# Minibinder design against a Tetracyclin repressor-like C-terminal domain-containing protein

The target is a Tetracyclin repressor-like C-terminal domain-containing protein from Geodermatophilaceae.

Target sequence: MTASVRPLPVGAIAPFVLPADGGSLAADLHELARVWSSAPDATELRALPADPSARAHEELRRGADRVVDEGLALLLQRARDRGEGVPLRPTWVAVRTVRGLLVSRLLGRPLDPAVVPDLVDRVLLPLLRSGLHPV

Starting binder: NDKKYKKEFKKKWKKILSESEDSDDEEAKKKRGEKYMELLREASDYRIKKLEKEIKENPNGSEEYLAKKRRDLAFYKALKMVVNQA

Here is the predicted structure of the unmutated complex.
């Protein structure tokens, strides 16, 4: 296994990296949200679209869809392997909501770390487990 | 007032859920998701306006009261950012 990080092409999204098993879907999602609310690293910054056009933003979101969908599916599978009663796949709403977190980070506007745990507990985790009311 | 809002939110939410999820129609799934995202935006907008008003109208509120309201406000502003970038 190489430890080196390869440069990303402009507009590309880093592949999902499954975090160390936190012991629950909640713990795993908290860790993911913590990472995806931090500032982008140098590799990610170099890959950001230089052109802020609507087309460039759409392409970023399209790339993020796949990363988020596959990443959430992996976390859900890990939870099911532990015996947690969770869906086989994330819903479209769950993917799009988590995508918003990732895209905000990649556009250089990560969320305030102080609010992220509440966002996970009150919105993201319920969306992954079933439907929910964020209010 | 919050009770009335929560009741109306639950009605809209139940209406979205009553649309079939058993369909293989990807366009229907997408439209249902879009309705839900709009509901999240409406909820965040409502809560932000209400919390801003509550803070403005209670400047001499207890430290605990105001800290809670400001924390809730920050939460809903973050939710709005997430939904807007979704």
């Amino acid at each position: 296994m190489t430890a080196s990080v390869r440069p990303l092409p402009v507009g590309a999204i880093a592949p999902f990296v499954l975090p160390a098993d936190g012991g629950s879907l909640a713990a795993d999602l908290h860790e993911l949200a913590r990472v995806w609310s931090s500032a982008p690293d140098a590799t990610e910054l170099r890959a950001l679209p230089a052109d802020p056009s609507a087309r460039a933003h759409e392409e970023l979101r399209r790339g993020a869809d796949r990363v988020v969908d596959e990443g959430l599916a992996l976390l859900l599978q890990r939870a099911r392997d532990r015996g947690e009663g969770v869906p086989l796949r994330p819903t479209w709403v769950a993917v799009r909501t988590v995508r918003g977190l990732l895209v905000s980070r990649l556009l250089g506007r990560p969320l305030d770390p102080a609010v992220v745990p509440d966002l996970v507990d009150r919105v993201l985790l319920p969306l992954l487990r079933s439907g929910l009311h964020p209010v | 007032n919050d009770k009335k809002y929560k009741k109306e939110f639950k009605k809209k939410w139940k209406k979205i859920l009553s649309e079939s999820e058993d369909s293989d129609d990807e366009e229907a799934k997408k439209k249902r998701g879009e309705k839900y995202m709009e509901l999240l935006r409406e909820a965040s907008d409502y809560r932000i306006k209400k919390l801003e008003k509550e803070i403005k109208e209670n400047p001499n509120g207890s430290e605990e009261y105001l800290a809670k309201k400001r924390r809730d406000l920050a939460f809903y502003k973050a939710l709005k950012m997430v939904v807007n970038q979704a």

All structures and binding outcomes here are computed predictions, not measurements.

## R47N

Problem: Is R47N, in binder helix 2, expected to increase affinity?

Solution: No change is expected. Neither arginine nor the neutral asparagine makes steady contact with the target, so the starting design remains the incumbent.

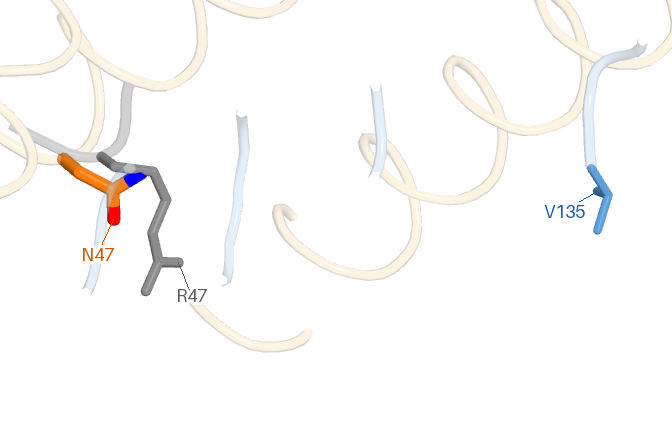
R47N near target Val135, with the old side chain gray, the new one orange and target residues blue. Throughout, dashed lines are the polar contacts of just the one model drawn; a bond that most other predictions lack is treated as absent in the text.

## G33A

Problem: Does the G33A candidate, altered in helix 2, bind more tightly than the incumbent?

Solution: No, predicted binding is essentially unchanged. Glycine only grazes target Trp92 and Val93. Alanine's methyl packs against Trp92, but binder Ala86 loses contact with target Arg96, perhaps offsetting the gain. Gly33 stays.

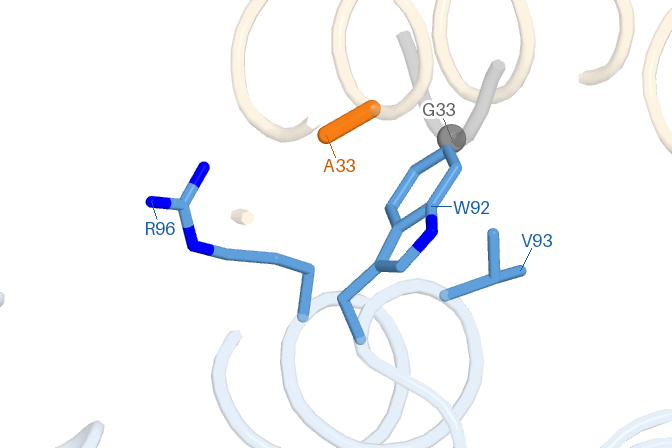
G33A with target Trp92, Val93 and Arg96.

## A86V

Problem: Does A86V, at the binder's C-terminus, improve the fit?

Solution: No, predicted binding worsens greatly. Alanine packs against target Arg96 and makes a backbone hydrogen bond to Arg99, whereas valine hardly reaches either. Binder Gln85 also loses its hydrogen bonds to target Arg61. Despite new packing elsewhere, the branched side chain seems to unseat the terminus. Ala86 stays.

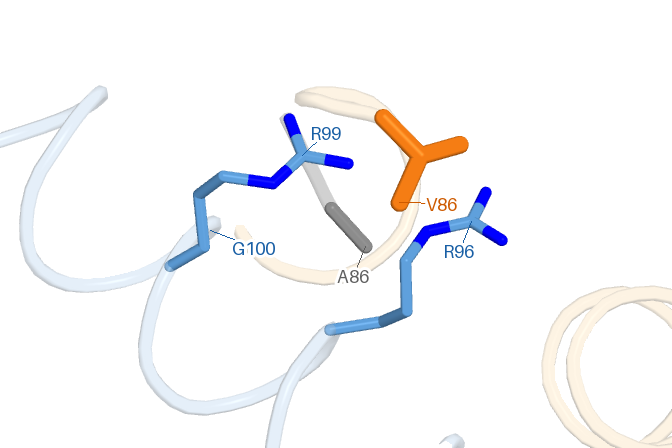
A86V with target Arg96, Arg99 and Gly100.

## R47E

Problem: What does R47E, a charge reversal in helix 2, do to affinity?

Solution: It leaves predicted affinity about the same. Glutamate, like arginine, has no steady target partner, so charge appears unimportant here. The incumbent stands.

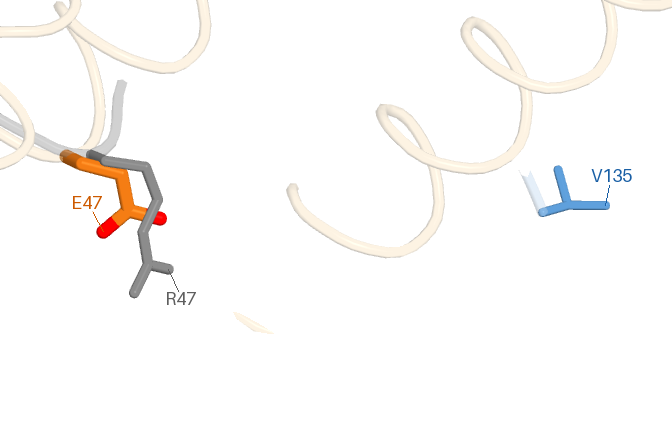
R47E near target Val135.

## R71M

Problem: How does R71M, in helix 3, affect binding?

Solution: Predicted binding is severely impaired. Arginine lightly touches target Asp118, while methionine packs against target Ala114 instead. Removing a charged hydrogen-bond donor near the aspartate may be costly, though so faint a contact hardly explains the size of the loss. The mutation is dropped.

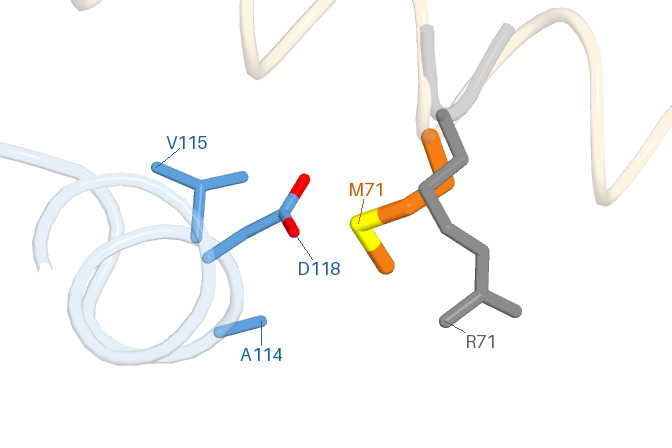
R71M with target Ala114, Val115 and Asp118.

## D72F

Problem: Would D72F, in helix 3, make the binder bind any differently?

Solution: Yes, far more weakly in the model. Aspartate forms a salt bridge with target Arg122, which phenylalanine cannot do. The binder adopts a different pose, with the ring against target Ser38, Ala39 and Pro40. The charge pair may help position this design. Asp72 stays.

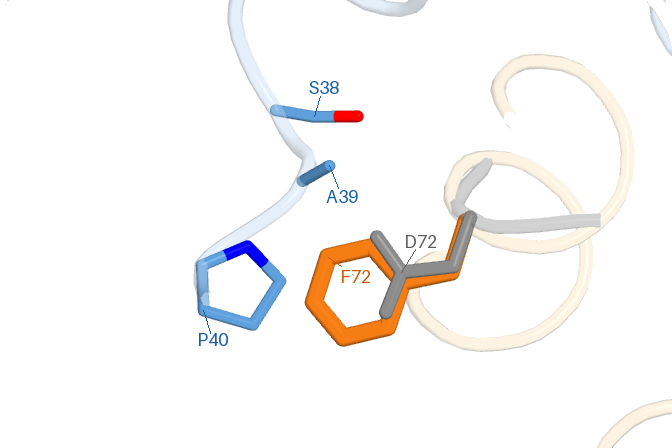
D72F with target Ser38, Ala39 and Pro40, the old binder laid onto the new pose.

## M81F

Problem: Is M81F, in helix 3, expected to increase affinity?

Solution: No, a decrease is expected. Methionine skims target Ser104, Arg109 and Leu111. Phenylalanine packs against Ser104 and Arg109, but binder Gln85 loses its packing on target Val103 and Ser104, and binder Tyr36 leaves target Leu127. The rigid ring may displace its neighbors. Met81 stays.

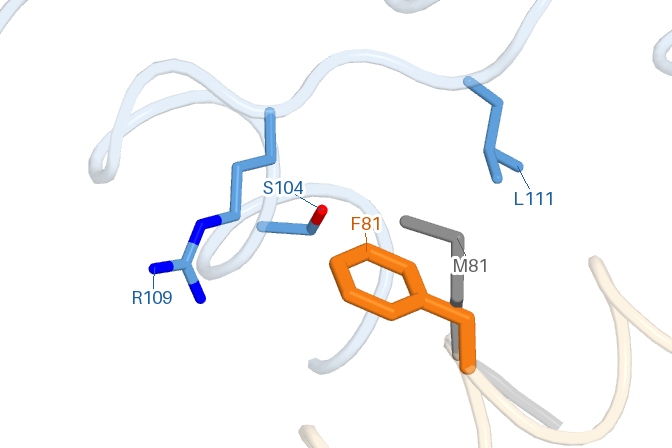
M81F with target Ser104, Arg109 and Leu111.

## Q85V

Problem: Does the Q85V candidate, altered late in helix 3, bind more tightly?

Solution: No, predicted binding is weaker. Valine preserves glutamine's packing on target Gly100, Val103 and Ser104 and adds Leu107, but the side-chain and backbone hydrogen bonds to target Arg61 disappear. Binder Val82 and Ala86 also lose some packing. Extra hydrophobic contact apparently cannot replace the polar anchor, so Gln85 stays.

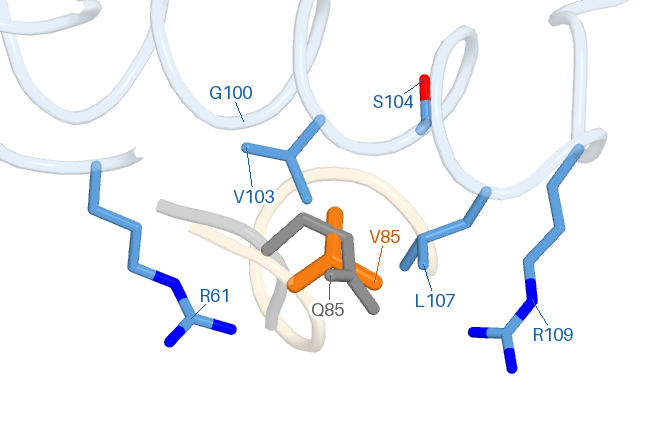
Q85V with target Arg61, Gly100, Val103, Ser104, Leu107 and Arg109.

## K10I

Problem: Does K10I, in helix 1, improve complementarity?

Solution: No, predicted binding worsens. Neither lysine nor isoleucine touches the target steadily, so the contacts offer no explanation. Lys10 stays.

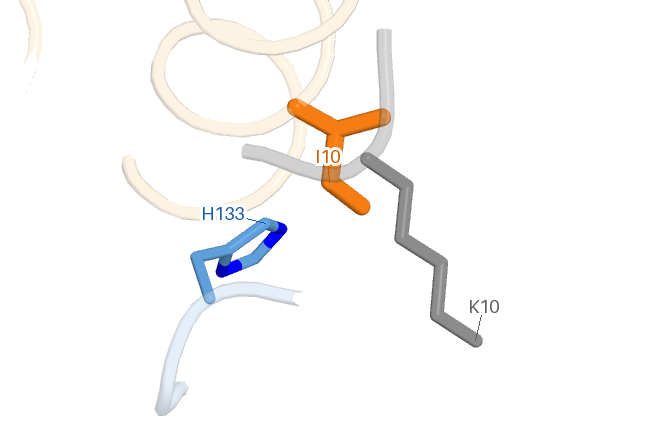
K10I near target His133.

## R71Y

Problem: What does R71Y, in helix 3, do to affinity?

Solution: It raises predicted affinity. Where arginine only brushes target Asp118, tyrosine hydrogen-bonds to it and packs against target Val115. Binder Phe75 also gains Val115, and binder Leu17 meets target Leu132 and His133, although binder Trp13 loses Leu132. Tyrosine likely suits this spot by combining nonpolar surface with a hydrogen-bond donor, which methionine lacks. This candidate becomes the incumbent.

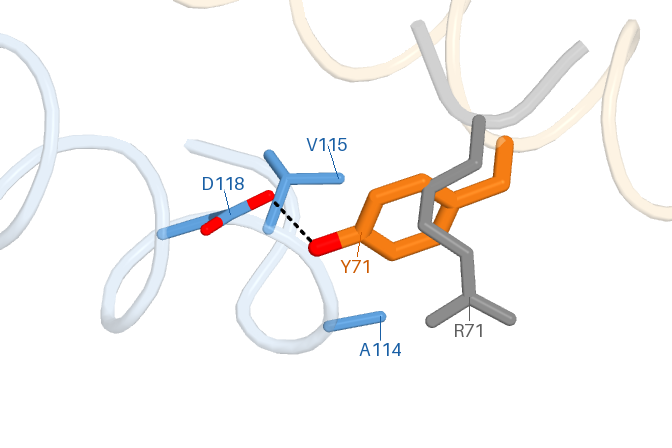
R71Y with target Ala114, Val115 and Asp118.

## V82Q

Problem: How does V82Q, in helix 3, affect binding?

Solution: Predicted binding is severely impaired. Valine nestles against target Thr97, Gly100 and Leu111. With glutamine, the binder cannot be placed reliably, so its contacts are unknown. A long polar side chain may not fit this snug site. Val82 stays.

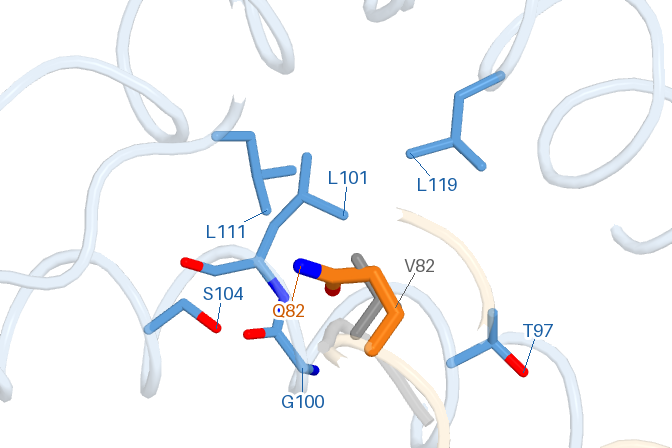
V82Q laid onto the earlier pose, with target Thr97, Gly100, Leu101, Ser104, Leu111 and Leu119.

## Y36Q

Problem: Would Y36Q, in helix 2, make the binder bind any differently?

Solution: Yes, more strongly in the model. Tyrosine packs against target Val93, Leu127 and Leu132 and hydrogen-bonds to the His133 backbone; glutamine keeps only Val93. Binder Leu17 and Arg32 lose contacts too. However, binder Lys10 gains target His133, binder Trp13 gains target Leu127, and binder Met37 gains target Arg96. The slimmer side chain may let these neighbors settle better. Y36Q/R71Y becomes the incumbent.

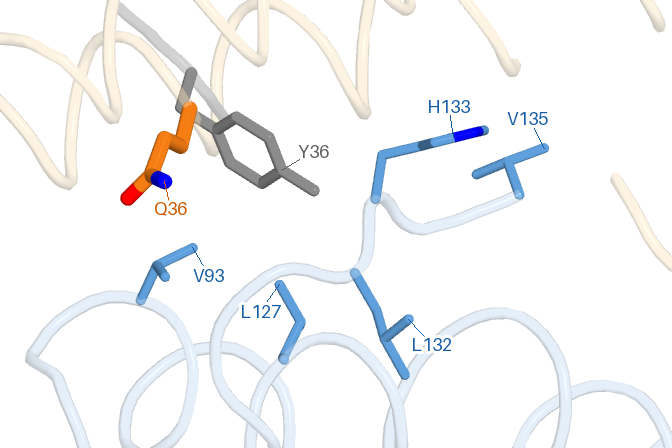
Y36Q with target Val93, Leu127, Leu132, His133 and Val135.

## R47N in the Y36Q/R71Y background

Problem: Is R47N expected to increase affinity now?

Solution: No change is expected. This helix 2 position still makes no steady target contact with either residue. Arg47 stays.

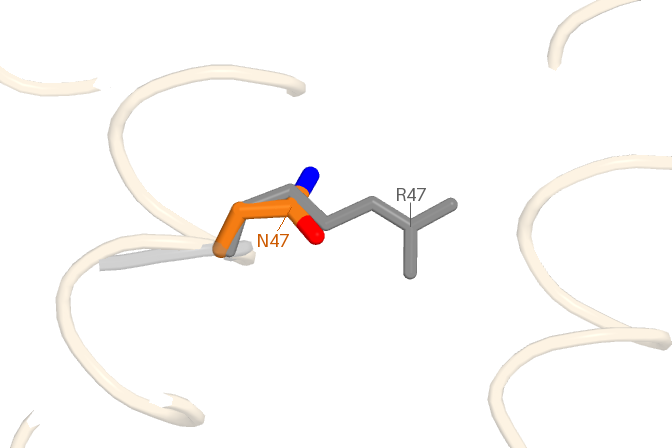
R47N, with no target residue close enough to draw.

## E34Q

Problem: Does the E34Q candidate, altered in helix 2, bind more tightly?

Solution: No, predicted binding is essentially unchanged. Glutamate and glutamine both lie against target Trp92, suggesting that their shared shape matters more than charge. Glu34 stays.

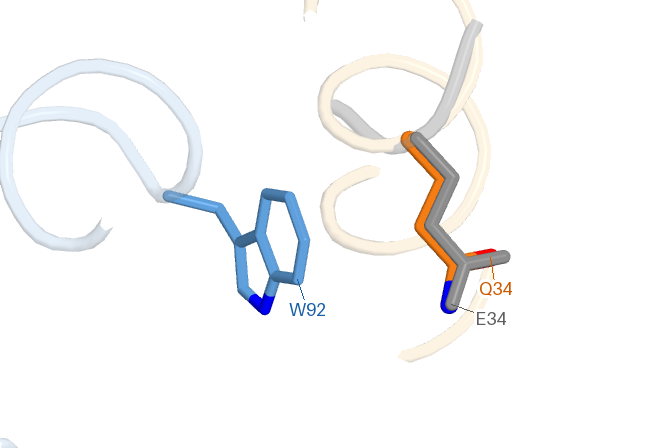
E34Q with target Trp92.

## V82T

Problem: Does V82T, in helix 3, improve the fit?

Solution: No, predicted binding is about the same. Threonine retains valine's packing on target Thr97, Gly100 and Leu101, losing Leu111. It is polar like glutamine but shaped like valine, so size probably matters more here than polarity. Val82 stays.

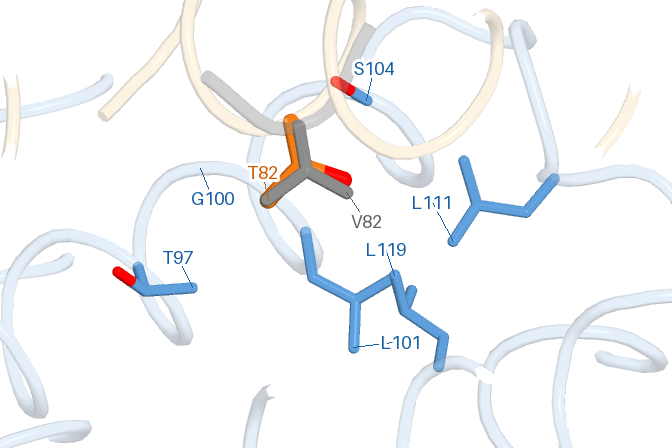
V82T with target Thr97, Gly100, Leu101, Ser104, Leu111 and Leu119.

## L79M

Problem: What does L79M, in helix 3, do to affinity?

Solution: It leaves predicted affinity about level. Methionine keeps leucine's contact with target Val123 and trades target Leu119 for Val135, while binder Met37 loses target Thr97. Either hydrophobic side chain seems adequate. Leu79 stays.

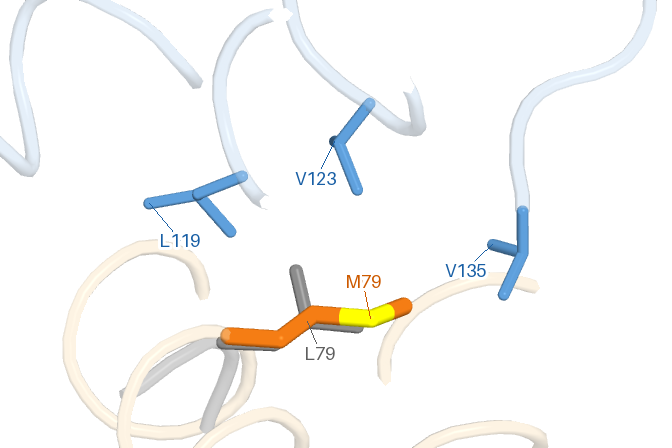
L79M with target Leu119, Val123 and Val135.

## The final design

The best design is Y36Q/R71Y. It is predicted to bind far better than the start, with a confidently modelled interface.

Final binder: NDKKYKKEFKKKWKKILSESEDSDDEEAKKKRGEKQMELLREASDYRIKKLEKEIKENPNGSEEYLAKKRYDLAFYKALKMVVNQA

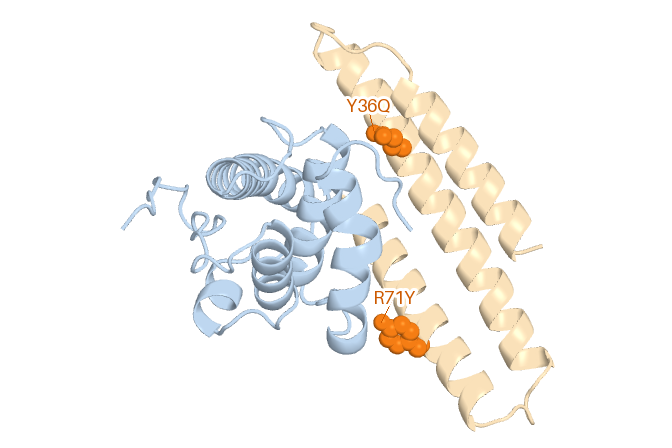
The final complex, with the target pale blue, the binder pale orange and the mutated side chains as orange spheres.

## What the predictions favor

Binder helix 3 carries much of the interface. The predictions favor tyrosine at 71, pairing with target Val115 and Asp118, and leucine or methionine at 79, against target Val123. Position 82 suits a compact, branched valine or threonine beside target Gly100. Gln85 and a small Ala86 hold the binder's end against target Arg61, Arg96 and Arg99. Binder Phe75 and Tyr76 contact target Arg122 but are untested. Asp72 is worth keeping, although its starting salt bridge is not among the final contacts.

On helix 2, glutamine is favored over tyrosine at 36, where it may help binder Trp13 and Met37 reach the target. Positions 33, 34 and 47 tolerate the mutations tried.

The predictions disfavor added bulk at 81, 82 and 86, and hydrophobic replacements that remove the polar groups at 10, 71, 72 and 85. A new contact helps little if it costs the neighbors theirs.